Nanobody mutations against a Bacteroidales winged helix-turn-helix protein

The nanobody covered a mostly helical surface of a winged helix-turn-helix domain-containing protein from Bacteroidales, where a patch of aromatic and aliphatic side chains lay within a polar, largely acidic rim. All structures and outcomes here were computed, and none was checked by experiment.

Target sequence: MVRLSINDKAYRIWQLLIDEKCMSVQGIAAHTYYEKEHVLLSLGWLIRENLVVLHDDDGVLLAELVTPISEKYY

Starting nanobody: QVQLQESGGGLVQAGGSLRLSCAASGNTISNILMGWYRQAPGKEREFVAGIYKEGTFYADSVKGRFTISRDNAKNTVYLQMNSLKPEDTAVYYCAAYDPSLAENYWGQGTQVTVSS

Modelled complex:
């Protein structure tokens, strides 16, 4: 099995959120087949780069794609 | 649907700079995830940098040295590579992901060789 770096996994999760806009951490893990720990690490990189935000919705972590201001008005 | 043509590769000494270009045709790139990957001999293809609208993301190994940008009017993506190292030697591929079609497209690759 080819092992992907955390950078590669983060990029694939960014691509997924471009499609889905918002997903639970569990949903991301189920879709990608990545271990939950690797999903969380990848999301940490995306958050640091201001590409994703996390929400805590009653104990469920949701990752949401950051929407540029220009897209919000159109 | 999207056709990608890379250019700008070549031989450069360590510490030098190169700018790669990826001209896209067949569709506009403004709403497409554009990126660069690279593959050194005997290694897996690895992510380098990506751009989607105003957002950019870089692999740790290139952050601070490489800059991805795009010019929507020219339908072109660039990778400015500064402070090049011998370990940056690879074939660099332009990649496009069109989320409206859920399709990936790849360029043919351009060789970058960094001599010490």
């Amino acid at each position: 099995m080819v092992r992907l770096s955390i950078n590669d996994k983060a990029y694939r999760i960014w691509q997924l959120l471009i499609d889905e806009k918002c997903m639970s951490v569990q949903g991301i893990a189920a879709h990608t087949y990545y271990e939950k720990e690797h999903v969380l690490l990848s999301l940490g990189w995306l958050i640091r780069e201001n590409l994703v935000v996390l929400h805590d919705d009653d104990g469920v972590l949701l990752a949401e794609l950051v929407t540029p201001i220009s897209e919000k008005y159109y | 649907q999207v056709q990608l043509q890379e250019s700008g590769g070549g031989l450069v000494q360590a510490g030098g700079s190169l700018r790669l270009s990826c001209a896209a045709s067949g569709n506009t790139i403004s709403n497409i995830l554009m990126g660069w990957y690279r593959q050194a001999p005997g290694k897996e293809r690895e992510f380098v940098a990506g751009i989607y609208k105003e957002g950019t993301f870089y692999a740790d190994s290139v952050k601070g040295r490489f800059t991805i940008s795009r010019d929507n009017a020219k339908n072109t993506v660039y990778l400015q590579m500064n402070s090049l190292k011998p370990e940056d030697t690879a074939v660099y591929y332009c990649a496009a992901y069109d989320p409206s079609l859920a399709e990936n497209y790849w360029g043919q690759g351009t060789q970058v060789t960094v001599s010490s």

Numbering ran sequentially along each chain, without an antibody scheme. At the start, the binder's F57 lay against target A10, Y11, W14, W45, L46, E49 and L51, while its L33 covered target Y11, W14, Q15 and I18. Each trial was built on and compared with the reference, the best design up to that point.

Trial 1. G35→L/G50→M/F57→V ranked far lower than the starting design. The binder's G35 in CDR1 and G50 in CDR2 had both grazed target Y11, and the variant could not be placed with confidence. Larger side chains may have crowded those sites, while valine probably filled less of the hydrophobic patch than phenylalanine. The two effects could not be separated.

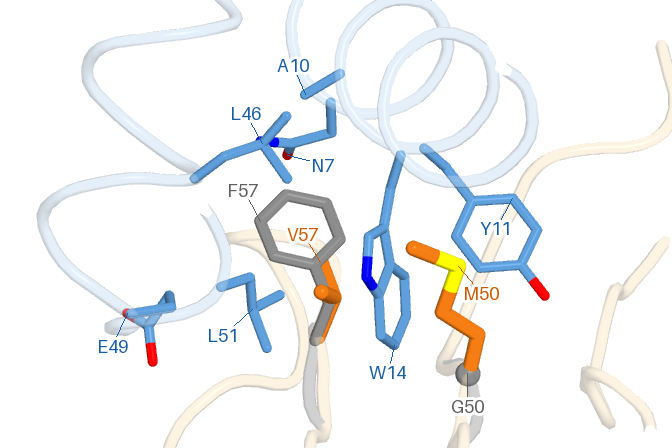
F57→V and G50→M overlaid on the earlier pose near target Y11, W14 and L51, with old side chains gray, new ones orange and target residues blue. Here and below, any dashes link polar atoms that lie close in one sampled model; a bond that most other predictions lack is treated as absent in the text.

Trial 2. With A59→I/Y97→M/N104→D, the nanobody was expected to be a much weaker binder. Its A59 in CDR2 had rested on target N7; in CDR3, Y97 had hydrogen-bonded to target D19 and N104 had brushed target Q15. No reliable pose emerged. Methionine lacked the tyrosine hydroxyl and aspartate added negative charge toward an acidic rim, either of which might have hurt.

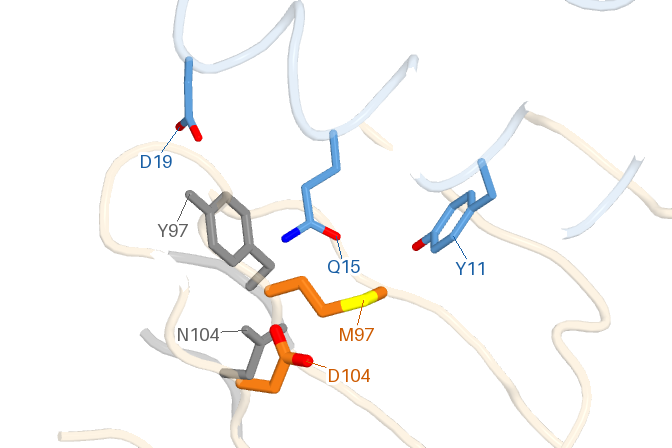
Y97→M and N104→D on the earlier pose, beside target Y11, Q15 and D19.

Trial 3. The CDR2 pair G50→L/Y52→F ranked far below the reference. Binder Y52 had packed against target W14 and I18, with G50 just reaching target Y11 and W14. The variant's placement was uncertain. Because phenylalanine kept the aromatic ring, crowding by leucine seemed the likelier cause, although the missing hydroxyl could also have mattered.

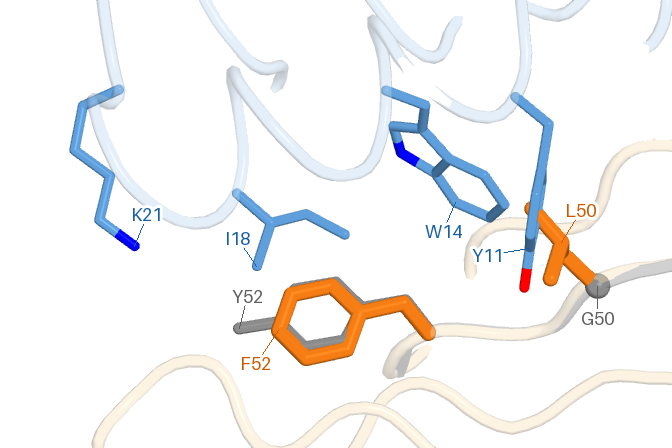
Y52→F and G50→L on the earlier pose, near target Y11, W14 and I18.

Trial 4. F57→W/Y97→R gave a design predicted to bind much more weakly. No dependable complex was obtained. Tryptophan may have been too large for the space that binder F57 occupied among the target's aromatic rings and leucines. Arginine could in principle have paired with target D19, but it gave up the ring that had lain against target Q15 and D19.

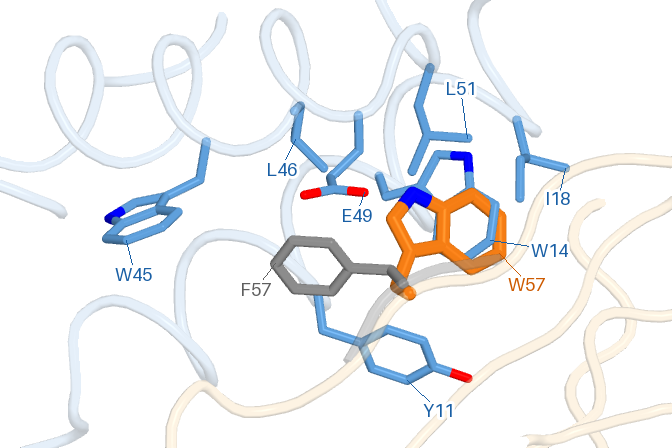
F57→W on the earlier pose, among target Y11, W14, W45 and L51.

Trial 5. G55→T/N104→Q ranked lower than the reference. In CDR2, G55 had skimmed target W14 and L51, whereas threonine packed against target W45; binder position 104 traded a faint contact with target Q15 for one with I18. Binder K53 lost its packing and salt bridge with target E71, and binder Y97 its hydrogen bond to target D19. This suggested a shifted pose that cost more than the new packing returned.

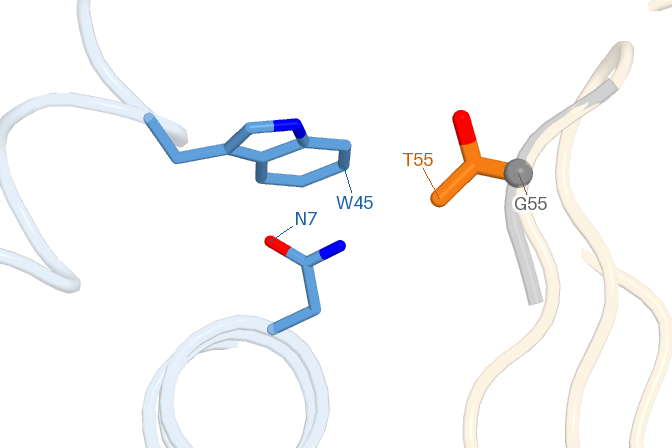
G55→T near target N7 and W45, with the old binder laid onto the new pose.

Trial 6. Three CDR2 mutations, Y52→M/E54→D/F57→W, sent the ranking far lower. Binder Y52 had covered target W14 and I18, and binder E54 had leaned on target P68; the new contacts could not be trusted. A flexible chain in place of a ring, a shorter acid and a bulkier aromatic could each have loosened the fit. Tryptophan at 57 had now appeared in two poor variants, though never alone.

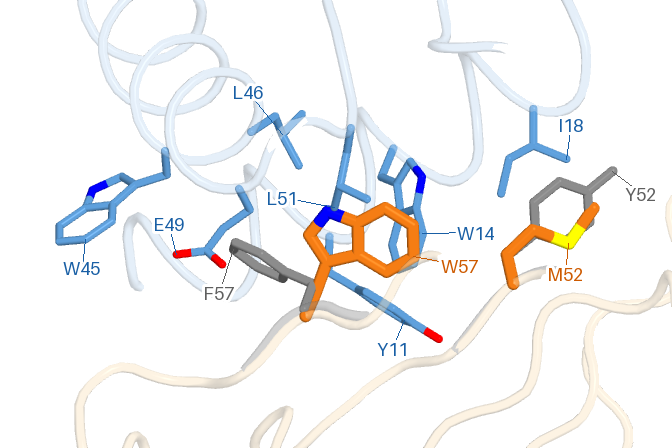
F57→W and Y52→M on the earlier pose, with target W14, I18, W45 and L51.

Trial 7. A much weaker binder was expected from T56→S/F57→R/N104→S. Binder T56 and N104 had made only glancing contacts, so suspicion fell mainly on the loss of F57, though no credible pose was available to check this. Even with target E49 nearby, arginine's charge probably suited the largely nonpolar site poorly.

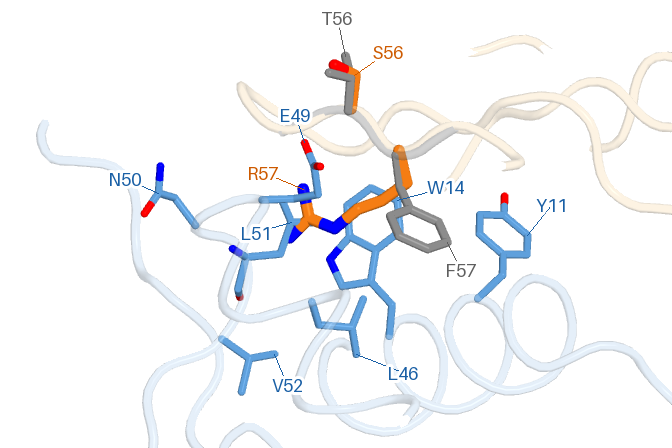
F57→R and T56→S on the earlier pose, facing target W14, E49 and L51.

Trial 8. G50→D/Y52→M ranked far lower. The model found no convincing arrangement for the complex. Aspartate would have put a charge beside target Y11 and W14, where the binder previously had no side chain, and shielding a carboxylate from water is costly. Methionine also removed the ring that had met target W14 and I18, so the blame may have been shared.

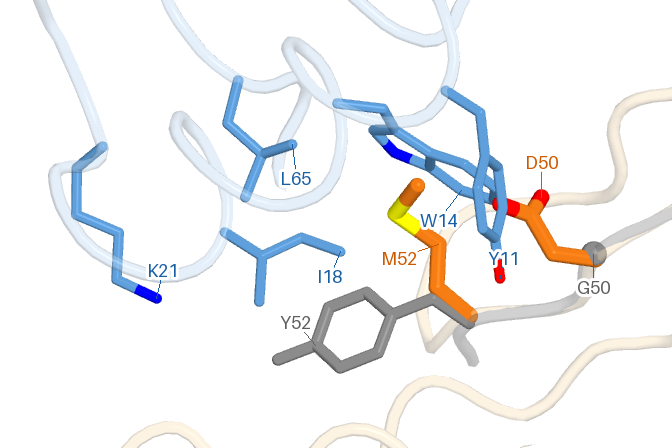
Y52→M and G50→D on the earlier pose, beside target Y11, W14 and I18.

Trial 9. After G50→L/P99→F, predicted binding was much weaker. Binder P99 in CDR3 had sat against target I18, and the variant had no well-defined pose. Phenylalanine added bulk and removed proline's restraint on the loop. Every replacement of binder G50 had accompanied a large drop, consistent with little room near target Y11 and W14, but none was tested alone.

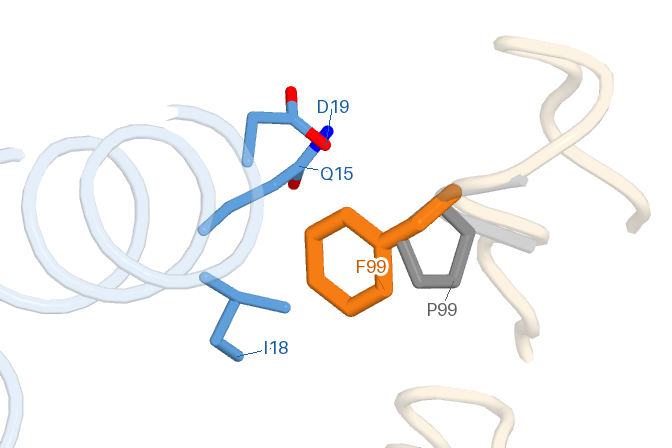
P99→F on the earlier pose, next to target Q15, I18 and D19.

Trial 10. The CDR2 pair G55→R/A59→N ranked higher and became the reference. Arginine packed against target W14 and L51, which glycine had only skimmed, while asparagine made lighter contact with target N7 than alanine had and grazed D8. Binder Y97 stopped packing against target D19, as did binder P99 against target I18. Arginine's long chain and flat end, well suited to lying along an aromatic ring, plausibly outweighed those losses, although its contribution was not isolated.

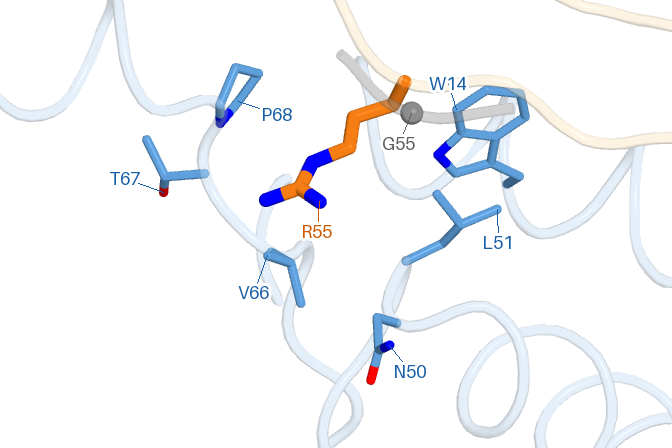
G55→R with target W14, L51, V66 and P68.

Trial 11. With L33→V/L101→V, the nanobody was expected to be a stronger binder, and both mutations were carried forward. In CDR1, the shorter V33 kept target Y11 and I18 but gave up W14 and Q15. Position 101 in CDR3 had no persistent target contact with either side chain. Binder P99 regained target I18, perhaps as the loops settled, but the contacts did not clearly explain the gain.

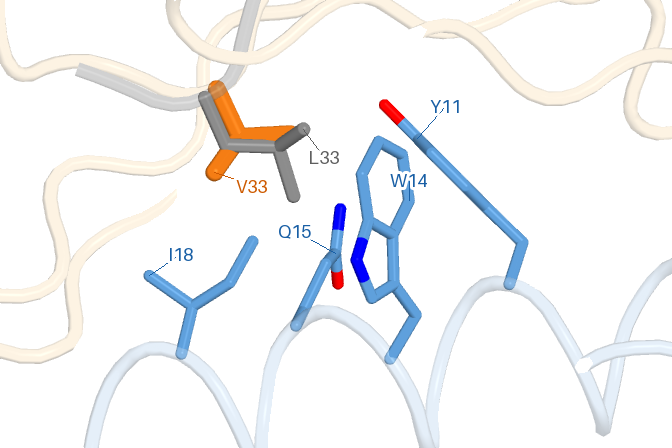
L33→V against target Y11, W14, Q15 and I18.

Trial 12. Y97→M/P99→V ranked far below the new reference. There, binder Y97 had rested on target Q15, and binder P99 on target I18 and D19. The variant could not be positioned reliably. Losing a broad ring and a rigid proline together may have left CDR3 poorly shaped for this helix, even though both replacements were hydrophobic.

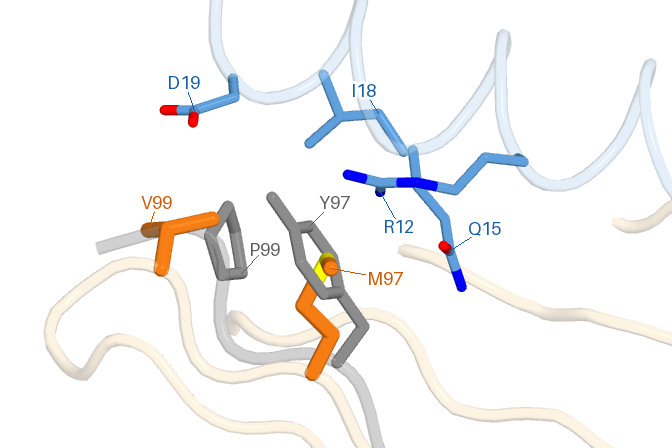
Y97→M and P99→V on the earlier pose, along target Q15, I18 and D19.

Trial 13. R55→G/N59→A was expected to make a much weaker binder. In the reference, R55 had by now reached target P68 as well as W14 and L51, with a hydrogen bond to the backbone of target V66 and a salt bridge to E71. Binder N59 had packed against target N7. Restoring the starting residues left the pose unresolved, which suggested that the design carrying V33 and V101 depended on one or both of R55 and N59.

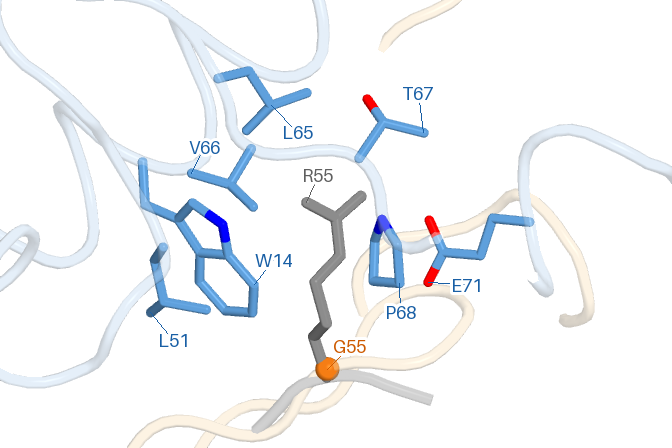
R55→G on the earlier pose, near target W14, V66, P68 and E71.

Trial 14. For N59→S/Y97→W, the ranking was far lower. Binder N59 had met target N7 and binder Y97 target Q15, but no trustworthy pose showed what replaced these contacts. Serine may have been too short, or tryptophan too wide. With methionine and arginine also appearing at 97 only in poor variants, tyrosine's particular shape seemed useful.

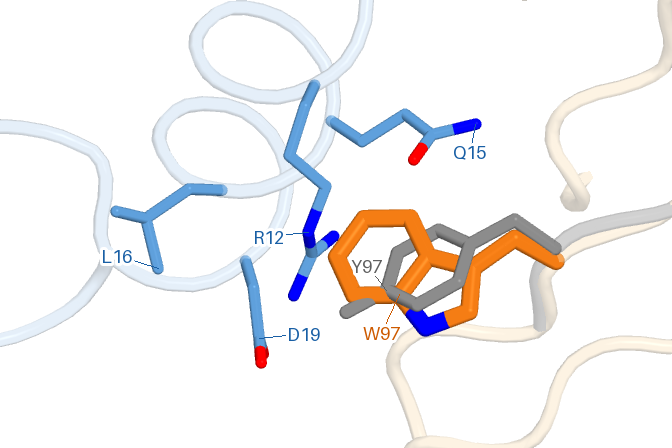
Y97→W on the earlier pose, beside target R12, Q15 and D19.

Trial 15. M34→P/R55→H/N59→A ranked far lower as well. Binder M34 in CDR1 had hardly reached target Y11, and the variant's binding mode remained uncertain. Proline could have distorted the backbone next to binder V33, while histidine probably lacked the length and steady charge that had let arginine span target W14, V66 and E71. Alanine's part was unknown.

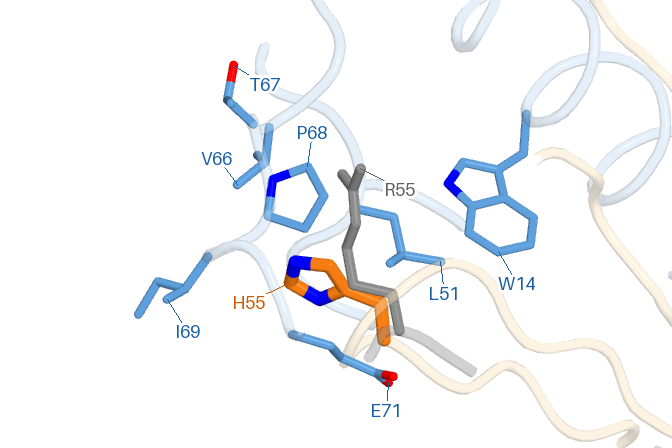
R55→H with target W14, L51, V66 and E71.

Trial 16. V33→L/R55→T gave a design predicted to bind much more weakly. Leucine recovered target W14 and Q15, but threonine kept only target P68, losing arginine's packing with W14 and L51, its hydrogen bond and its salt bridge. Binder P99 also came away from target D19. Since L33 had been compatible with R55 in trial 10, threonine's short reach was the likelier cause.

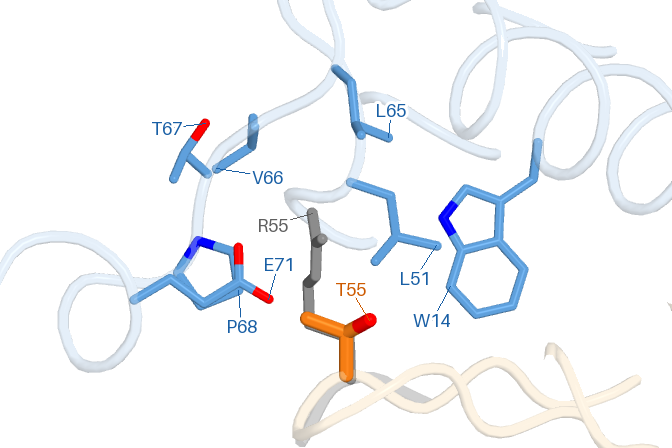
R55→T near target W14, L51, P68 and E71.

Trial 17. V33→L/K53→H/T56→V ranked higher than the reference, and all three mutations were kept. L33 again covered target Y11, W14, Q15 and I18. In CDR2, K53 had packed against target E71; histidine retained that contact, added target P68 and hydrogen-bonded to S70. Binder V56, like threonine, only brushed target W14 and L51. Binder Y52 and E54 both gained packing with target P68, and Y52 a hydrogen bond to target E71, while binder P99 lost target D19. A compact polar ring may have seated CDR2 better, but no single mutation could be credited.

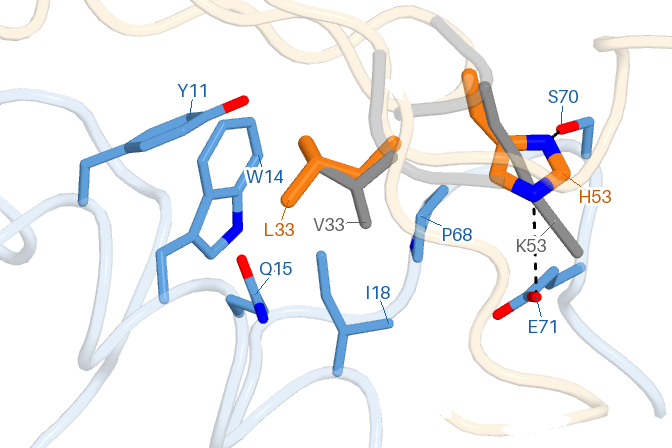
V33→L and K53→H with target Y11, W14, P68, S70 and E71.

The design from trial 17 was the best overall, ranking far higher than the start with a confidently predicted interface. It carried K53→H/G55→R/T56→V/A59→N/L101→V, with position 33 back at leucine.

Final nanobody: QVQLQESGGGLVQAGGSLRLSCAASGNTISNILMGWYRQAPGKEREFVAGIYHERVFYNDSVKGRFTISRDNAKNTVYLQMNSLKPEDTAVYYCAAYDPSVAENYWGQGTQVTVSS

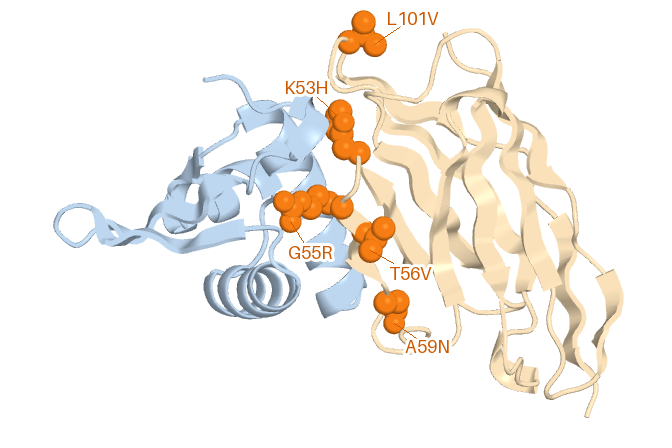
The whole final complex, with the target pale blue, the binder pale orange and side chains that differ from the start as orange spheres.

The predictions favored a binder that covered the hydrophobic patch around target Y11 and W14 with closely fitting side chains. Binder F57 was central, supported by an aliphatic residue at 33, either leucine or valine depending on context, and by framework Y37 and F47 against target Y11. In CDR3, Y97 supplied a ring and a hydrogen bond at target Q15 and D19, and P99 covered target I18. Framework hydrogen bonds to target N7 and D8, and the salt bridge from binder K63 to target E49, were present at both start and finish but were never probed.

They also favored a CDR2 that reached target P68 through E71, with tyrosine at 52, histidine at 53 and glutamate at 54 each combining packing with a hydrogen bond. At 55 they preferred the long arginine, whose packing against target W14, L51 and P68 persisted in the final design although its polar bonds did not. They disfavored bulk or charge at binder G50, valine, tryptophan or arginine at 57, shorter residues in place of R55, and the replacements tried for Y52, Y97 and P99. Each of these preferences was inferred from mutations made in combination.